# Nanobody design against an Actinomycetes DUF6457 domain-containing protein

Target, the DUF6457 domain-containing protein: MTASDDTGVPVPETPLDTWVRALATELGVDPAVVDVAGLLDVARDAAHGVARPATPLTTFLLGYAVATGTVGLDEAMRRTSALAAGWQERSGALGGTGA

Starting nanobody, numbered sequentially along the chain: QVQLQESGGGLVQAGGSLRLSCAGSGRLSSEYILAWFRQAPGKEREFVSSIDDILELIVYRDSVKGRFTIARDNAANAVYLQMNSLKPEDTAVYYCAAGRSYKRFDYWGQGTQVTVSS

A model of the two together, with the target as the first chain:
Amino acid sequence: MTASDDTGVPVPETPLDTWVRALATELGVDPAVVDVAGLLDVARDAAHGVARPATPLTTFLLGYAVATGTVGLDEAMRRTSALAAGWQERSGALGGTGA
Amino acid sequence: QVQLQESGGGLVQAGGSLRLSCAGSGRLSSEYILAWFRQAPGKEREFVSSIDDILELIVYRDSVKGRFTIARDNAANAVYLQMNSLKPEDTAVYYCAAGRSYKRFDYWGQGTQVTVSS
Repeated sequence: MTASDDTGVPVPETPLDTWVRALATELGVDPAVVDVAGLLDVARDAAHGVARPATPLTTFLLGYAVATGTVGLDEAMRRTSALAAGWQERSGALGGTGA
Repeated sequence: QVQLQESGGGLVQAGGSLRLSCAGSGRLSSEYILAWFRQAPGKEREFVSSIDDILELIVYRDSVKGRFTIARDNAANAVYLQMNSLKPEDTAVYYCAAGRSYKRFDYWGQGTQVTVSS
């Protein structure tokens, strides 16, 4: 099968969009600021590169950094995925110099 | 590099059950999110269920939760959808999909028809 456009159907909205809208309403935030699919992809990178328990910590830090104006969401996600992808090597696989 | 092939569709009475299967011709490694979508005539394709081994996450569309069960069999290189308590509104073509991103599923099967008669 060639590229996905052979099926002719765009990918539908993400599986958690309903939850995110409800939570955003409850917390009084604009749900449009949330990139659900992108955040799930970052969570996959963190789980794979670091550990599954790292995922909620990662998404919290991303939200915090964006809310404080330190970095935009897209850039924060890119930096986070890159760090997670190299984490095993960076965290001590190369030298074991300690914690 | 993955081809997907659905089977198990058919005609069933309301309240009945069907089990859909989706076999991969390339390796469906744990990095793939595997999902089922469906499309009824005149409607947009909609999400039904997904399974993601990386996040240990299974998601269901609200209208099928408790009735449908997704399962992955890595040894068989397959994903299944057990559909119980079927309703006429479940009538659709069901598609298997695989991708590495929640933004896009790269590989799709041809679909299998499920028809639920009242």

All structures and effects described here come from a structural model and, though plausible, have not been verified by experiment.

## 1. p.Leu55Phe/p.Phe105Ile

The binder's Leu55, in CDR2, rests against target Ala43 and Arg44, while Phe105 in CDR3 grazes target Ser4 and Val11. With both swapped, the design is predicted to bind far worse, and the model cannot place it reliably. A phenyl ring may be too bulky against the target helix, but either swap could be responsible.

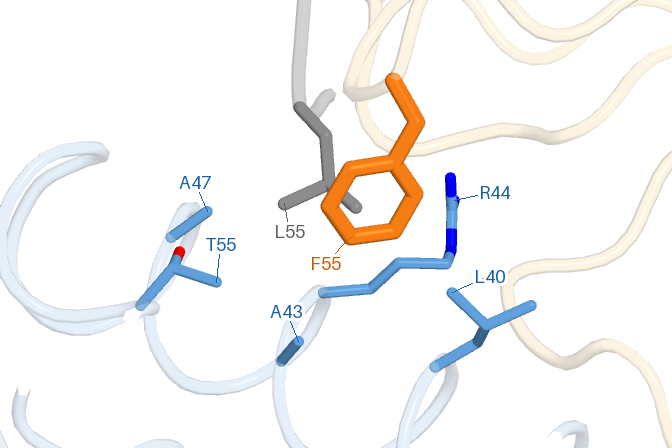
The p.Leu55Phe swap near target Ala43 and Arg44, with the old side chain gray, the new one orange and target residues blue. The close-ups each come from a single predicted structure, whose polar contacts are dashed; the discussion ignores those that don't recur across predictions.

## 2. p.Asp52Trp/p.Ile54Trp

Both CDR2 residues lie against target Arg44. Asp52 also forms a salt bridge with it, and Ile54 makes a backbone hydrogen bond to target Arg52. This variant ranks far worse than the parent, with no dependable pose. Losing the charge pair and crowding the loop with indole rings are both plausible causes.

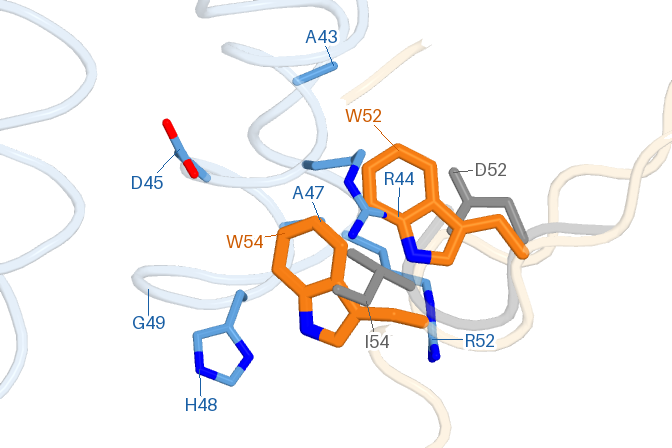
The p.Asp52Trp/p.Ile54Trp variant laid onto the parent's pose, near target Arg44, His48 and Arg52.

## 3. p.Asp52Phe/p.Tyr102Leu

Binder Asp52 pairs with target Arg44. Tyr102 in CDR3 covers target Ala37, Leu40 and Arg44 and makes a backbone hydrogen bond to Asp41. The modelled interaction gets much weaker, and the binder's position becomes uncertain. The swaps remove a carboxylate and a broad aromatic surface together, so their costs cannot be separated.

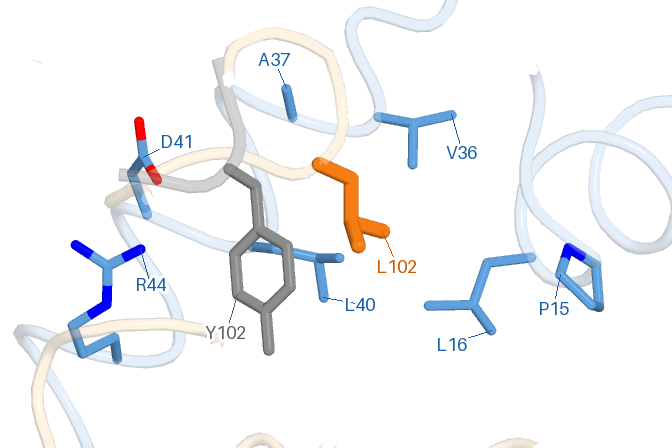
The p.Tyr102Leu swap near target Ala37, Leu40, Asp41 and Arg44.

## 4. p.Arg100Asp

Arg100 in CDR3 makes a backbone hydrogen bond to target Arg44. Reversing its charge leaves predicted binding about the same, and the parent stays. Asp100 keeps the bond, and binder Phe105 settles against target Val11. A main-chain contact probably cares little which side chain is attached.

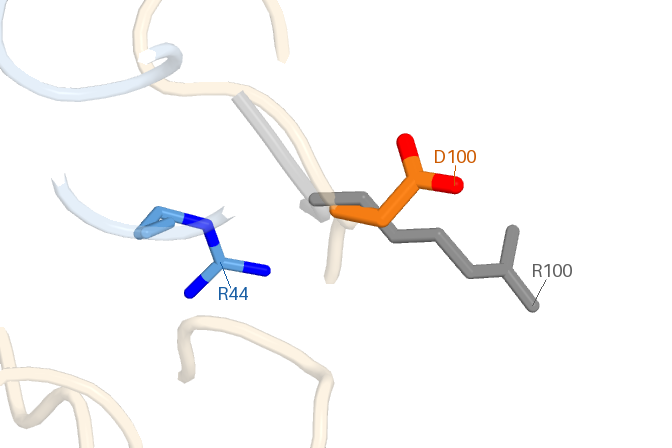
The p.Arg100Asp swap beside target Arg44.

## 5. p.Glu56Gln/p.Arg104Asn

Glu56 in CDR2 lies along target Arg52 and forms a salt bridge with it, while Arg104 in CDR3 only brushes target Val11. The variant ranks level with the parent and is not kept. Gln56 still touches the arginine, now with a hydrogen bond, Asn104 has no lasting contact, and binder Asp62 reaches target Pro15. The salt bridge appears dispensable.

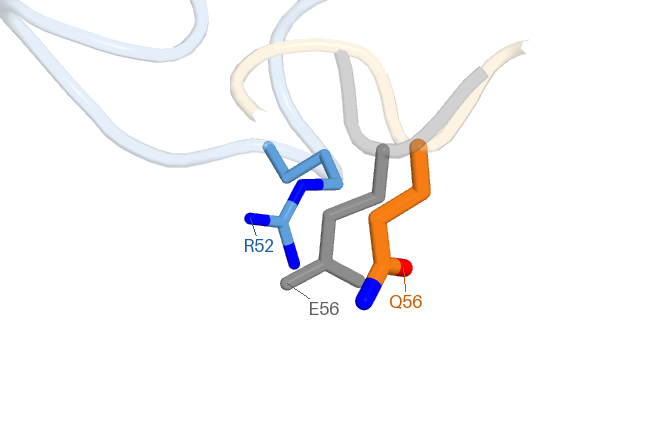
The p.Glu56Gln swap beside target Arg52.

## 6. p.Leu55Ile

Binder Leu55 sits against target Ala43 and Arg44. Its isomer makes no appreciable difference in silico, so leucine stays. Ile55 touches the same residues, suggesting that this patch accepts a medium aliphatic side chain with either branching pattern.

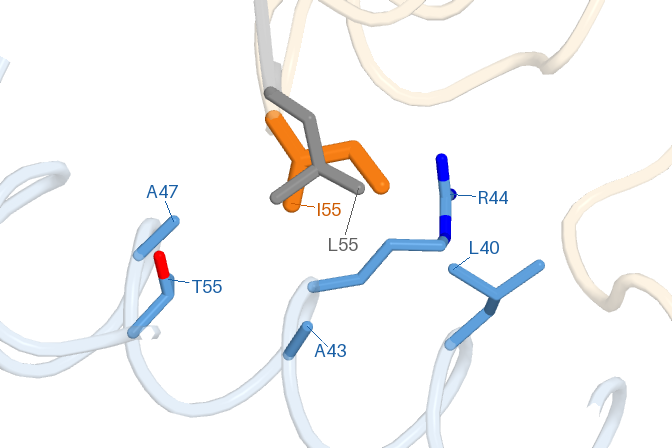
The p.Leu55Ile swap near target Leu40, Ala43 and Arg44.

## 7. p.Lys103Leu/p.Tyr107Arg

In CDR3, Lys103 forms a salt bridge with target Asp35 and touches Ala37, whereas Tyr107 has no consistent partner. Predicted binding hardly moves, and the parent is retained. The pose shifts: Leu103 keeps the Ala37 contact and gains a hydrogen bond between its backbone and that of target Ser4, and binder Val59 meets target Leu16. Arg107 remains unengaged. The new contacts may offset the lost salt bridge.

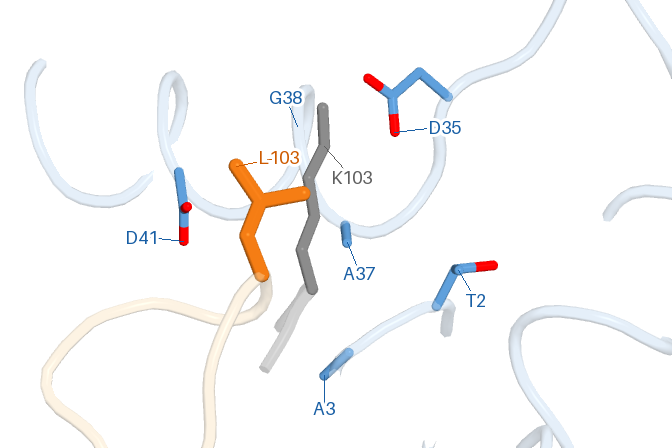
The p.Lys103Leu swap near target Asp35 and Ala37.

## 8. p.Glu56Asp

Binder Glu56 contacts target Arg52 through both packing and a salt bridge. Shortening it by one methylene is predicted to improve binding, and this design becomes the parent. Asp56 still touches the arginine but loses the salt bridge. Elsewhere, binder Val59 gains target Leu16 and Phe105 gains target Val11. The shorter side chain may let the binder seat better, although each of those contacts also appeared in a round with no gain.

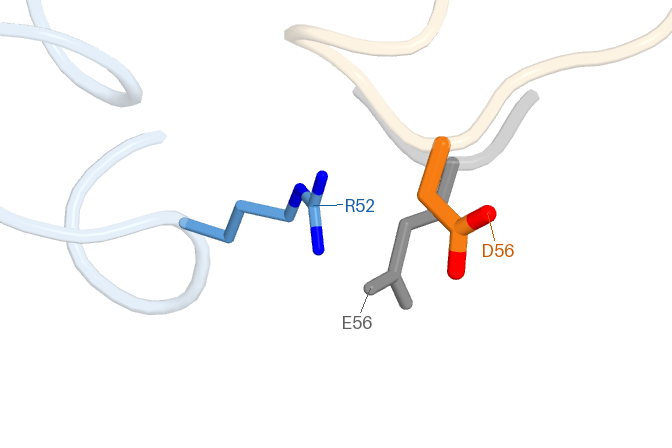
The p.Glu56Asp swap beside target Arg52.

## 9. p.Lys103Arg/p.Phe105Tyr

Binder Lys103 pairs with target Asp35 and touches Ala37, and Phe105 now rests on target Val11. The variant outperforms the parent in silico, and both swaps are carried forward. Arg103 keeps the salt bridge but gives up Ala37, while Tyr105 stays on Val11. A guanidinium group may engage the carboxylate more favorably, but the contacts do not show which swap helps.

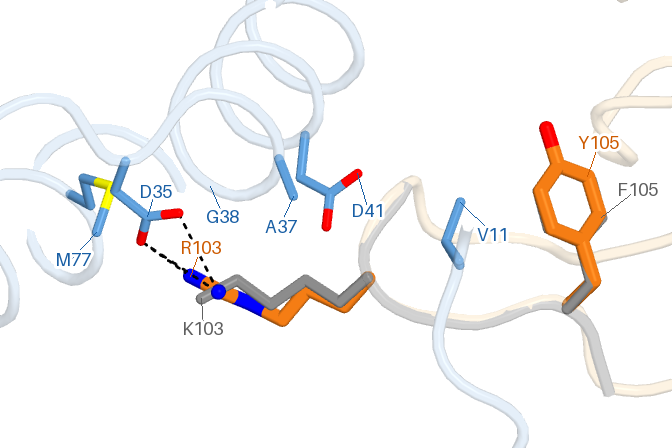
The p.Lys103Arg/p.Phe105Tyr swaps near target Val11, Asp35 and Ala37.

## 10. p.Glu31His/p.Tyr107Asn

Glu31 in CDR1 makes a backbone hydrogen bond to target Arg44, and binder Tyr107 still lacks a stable contact. The modelled interaction is essentially unchanged, so neither swap is adopted. His31 preserves the bond and Asn107 finds no partner, although binder Arg100 loses its own backbone bond to Arg44. Neither original side chain seems essential.

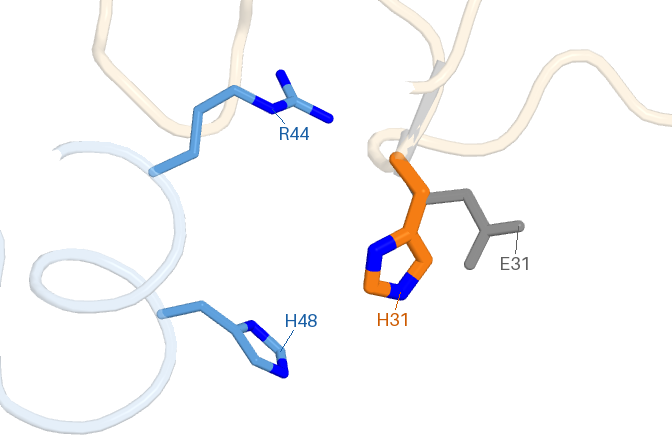
The p.Glu31His swap near target Arg44 and His48.

## 11. p.Leu57Ala/p.Arg100Ile

Leu57 in CDR2 makes only glancing contact with target Leu16, and binder Arg100 has its backbone bond to target Arg44. This pair ranks better and becomes the new parent. Ala57 has no persistent contact, and Ile100 keeps the bond, so the contacts do not explain the gain. Simply removing a positive charge near Arg44 seems insufficient, since Asp100 did not help in round 4.

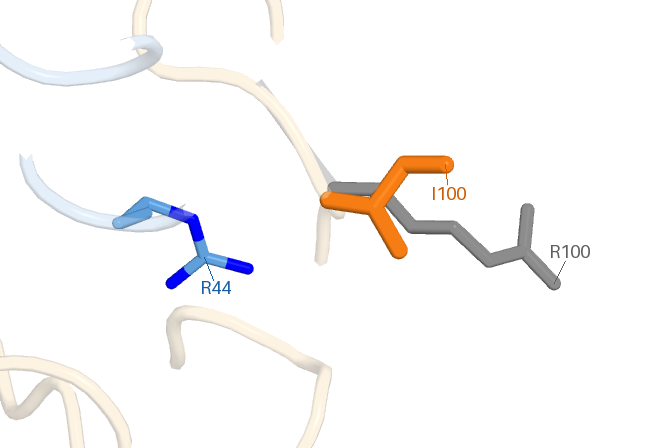
The p.Arg100Ile swap beside target Arg44.

## 12. p.Ser101Lys

Ser101 in CDR3 hydrogen-bonds to target Asp41. Lysine here is predicted to impair binding severely and is dropped. Lys101 lies against the aspartate but forms neither a hydrogen bond nor a salt bridge. The likely problem is geometry: a short hydroxyl fits where a long side chain overshoots, despite its complementary charge.

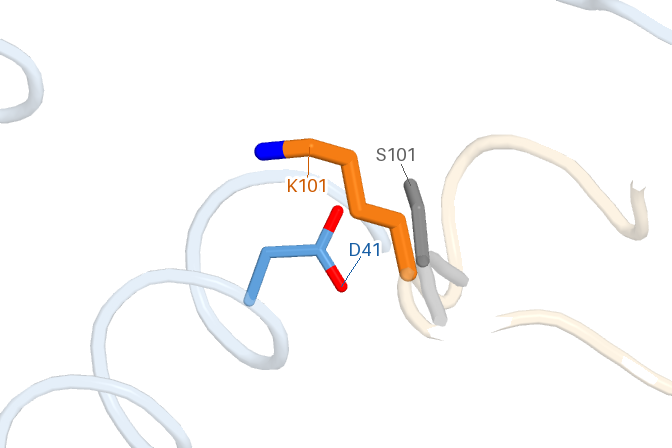
The p.Ser101Lys swap beside target Asp41.

## 13. p.Val59Arg

Val59 in CDR2 nestles against target Pro15 and Leu16. The variant underperforms the parent by a wide margin in silico and is set aside. Arg59 trades those contacts for a hydrogen bond to target Thr14. Framework Phe47 also loses target Pro15, which binder Asp62 now touches. A long, charged side chain probably disrupts this small hydrophobic cluster.

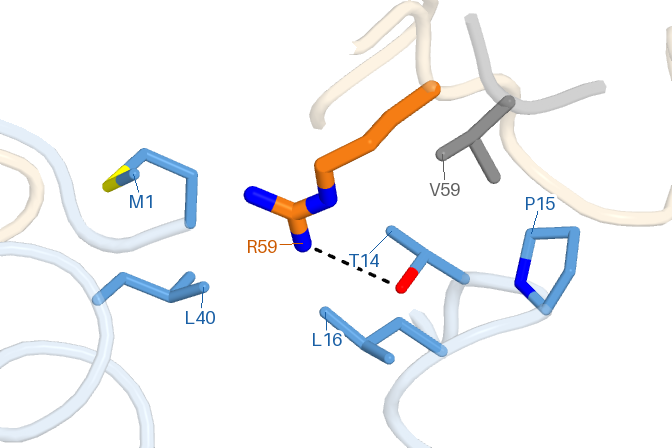
The p.Val59Arg swap near target Thr14, Pro15 and Leu16.

## 14. p.Asp52Ser/p.Arg103Asp

Binder Asp52 and Arg103 form salt bridges with target Arg44 and Asp35, respectively. The design is predicted to bind much worse, and the parent stands. No reliable pose emerges. Serine cannot supply the charge that Arg44 paired with, and Asp103 may be repelled by Asp35, so either swap could contribute.

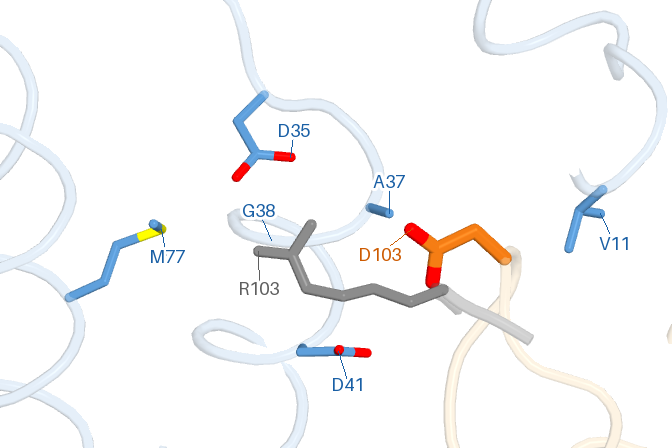
The p.Arg103Asp swap near target Asp35 and Ala37, with the variant laid onto the parent's pose.

## 15. p.Ile54Phe

Binder Ile54 leans on target Arg44 and makes a backbone hydrogen bond to target Arg52. With phenylalanine the modelled interaction gets weaker, so isoleucine stays. Phe54 keeps both contacts and also reaches target His48, so no lost contact accounts for the decline. The ring may fit less comfortably than a compact, branched side chain.

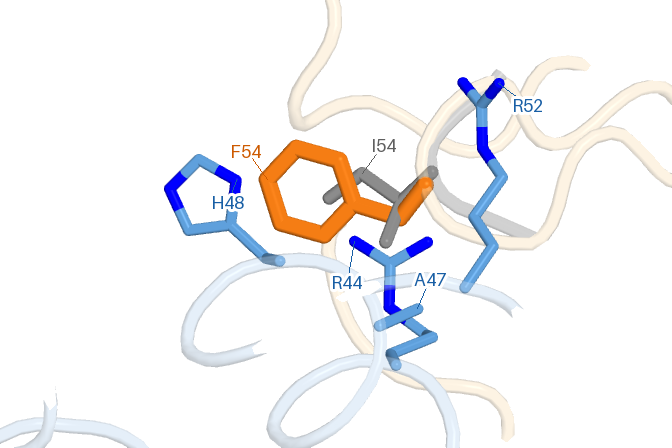
The p.Ile54Phe swap near target Arg44, Ala47, His48 and Arg52.

## 16. p.Asp52Gln

Binder Asp52 lies against target Arg44 and forms a salt bridge with it. Glutamine ranks far worse and is not kept. Gln52 still touches Arg44, but the salt bridge disappears, as do the contacts of binder Glu31, Ile33 and Tyr102 with that arginine. Binder Ile54 gains target Ala47 and His48, and Asp56 forms a salt bridge with target Arg52, evidently without compensating.

This lone swap suggests that the short carboxylate holds Arg44 where all three CDR loops can engage it. That also fits the large predicted losses in every other round that replaced Asp52.

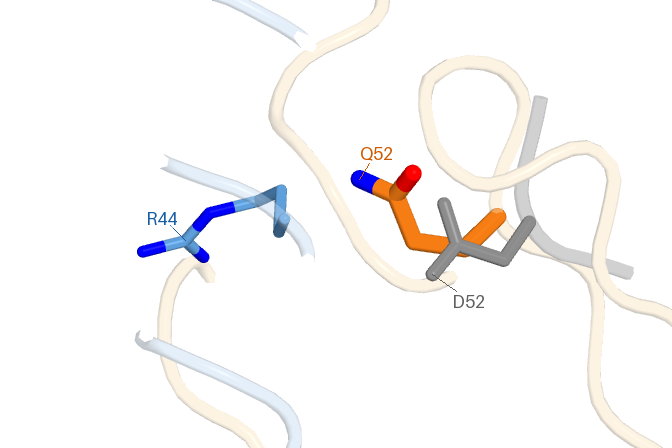
The p.Asp52Gln swap beside target Arg44.

## The resulting design

The best design is the parent from round 11, carrying p.Glu56Asp/p.Leu57Ala/p.Arg100Ile/p.Lys103Arg/p.Phe105Tyr. It is predicted to bind far better than the starting nanobody, and the model is confident in its interface.

Final sequence: QVQLQESGGGLVQAGGSLRLSCAGSGRLSSEYILAWFRQAPGKEREFVSSIDDILDAIVYRDSVKGRFTIARDNAANAVYLQMNSLKPEDTAVYYCAAGISYRRYDYWGQGTQVTVSS

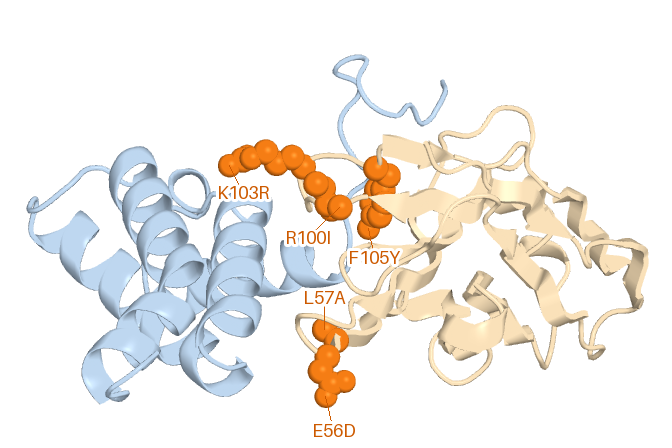
The final complex, with the target pale blue, the binder pale orange and the side chains that differ from the start shown as orange spheres.

## What the predictions favor

The modelled interface centers on target Arg44. The predictions favor aspartate at binder position 52 to pair with it, surrounded by Ile33, Ile54, Tyr102 and a leucine or isoleucine at 55. Binder positions 31 and 100 reach it through backbone bonds and tolerate varied side chains.

Along the target's acidic residues, the favored arrangement is a small hydrogen-bonding serine at binder position 101 for Asp41 and arginine at 103 for Asp35. Arg103 arrived together with Tyr105, which covers target Val11, so the two are best kept as a pair, as are Ala57 and Ile100. Beside target Arg52, the shorter aspartate at binder position 56 is preferred even without a salt bridge. Target Pro15 and Leu16 suit a compact hydrophobic residue such as binder Val59, with framework Phe47 alongside.

The predictions argue against replacing binder Asp52, placing an aromatic ring at 54, or putting long basic side chains at 59 or 101. Phenylalanine at 55, isoleucine at 105, leucine at 102 and aspartate at 103 also warrant caution, though each was tried only alongside another swap.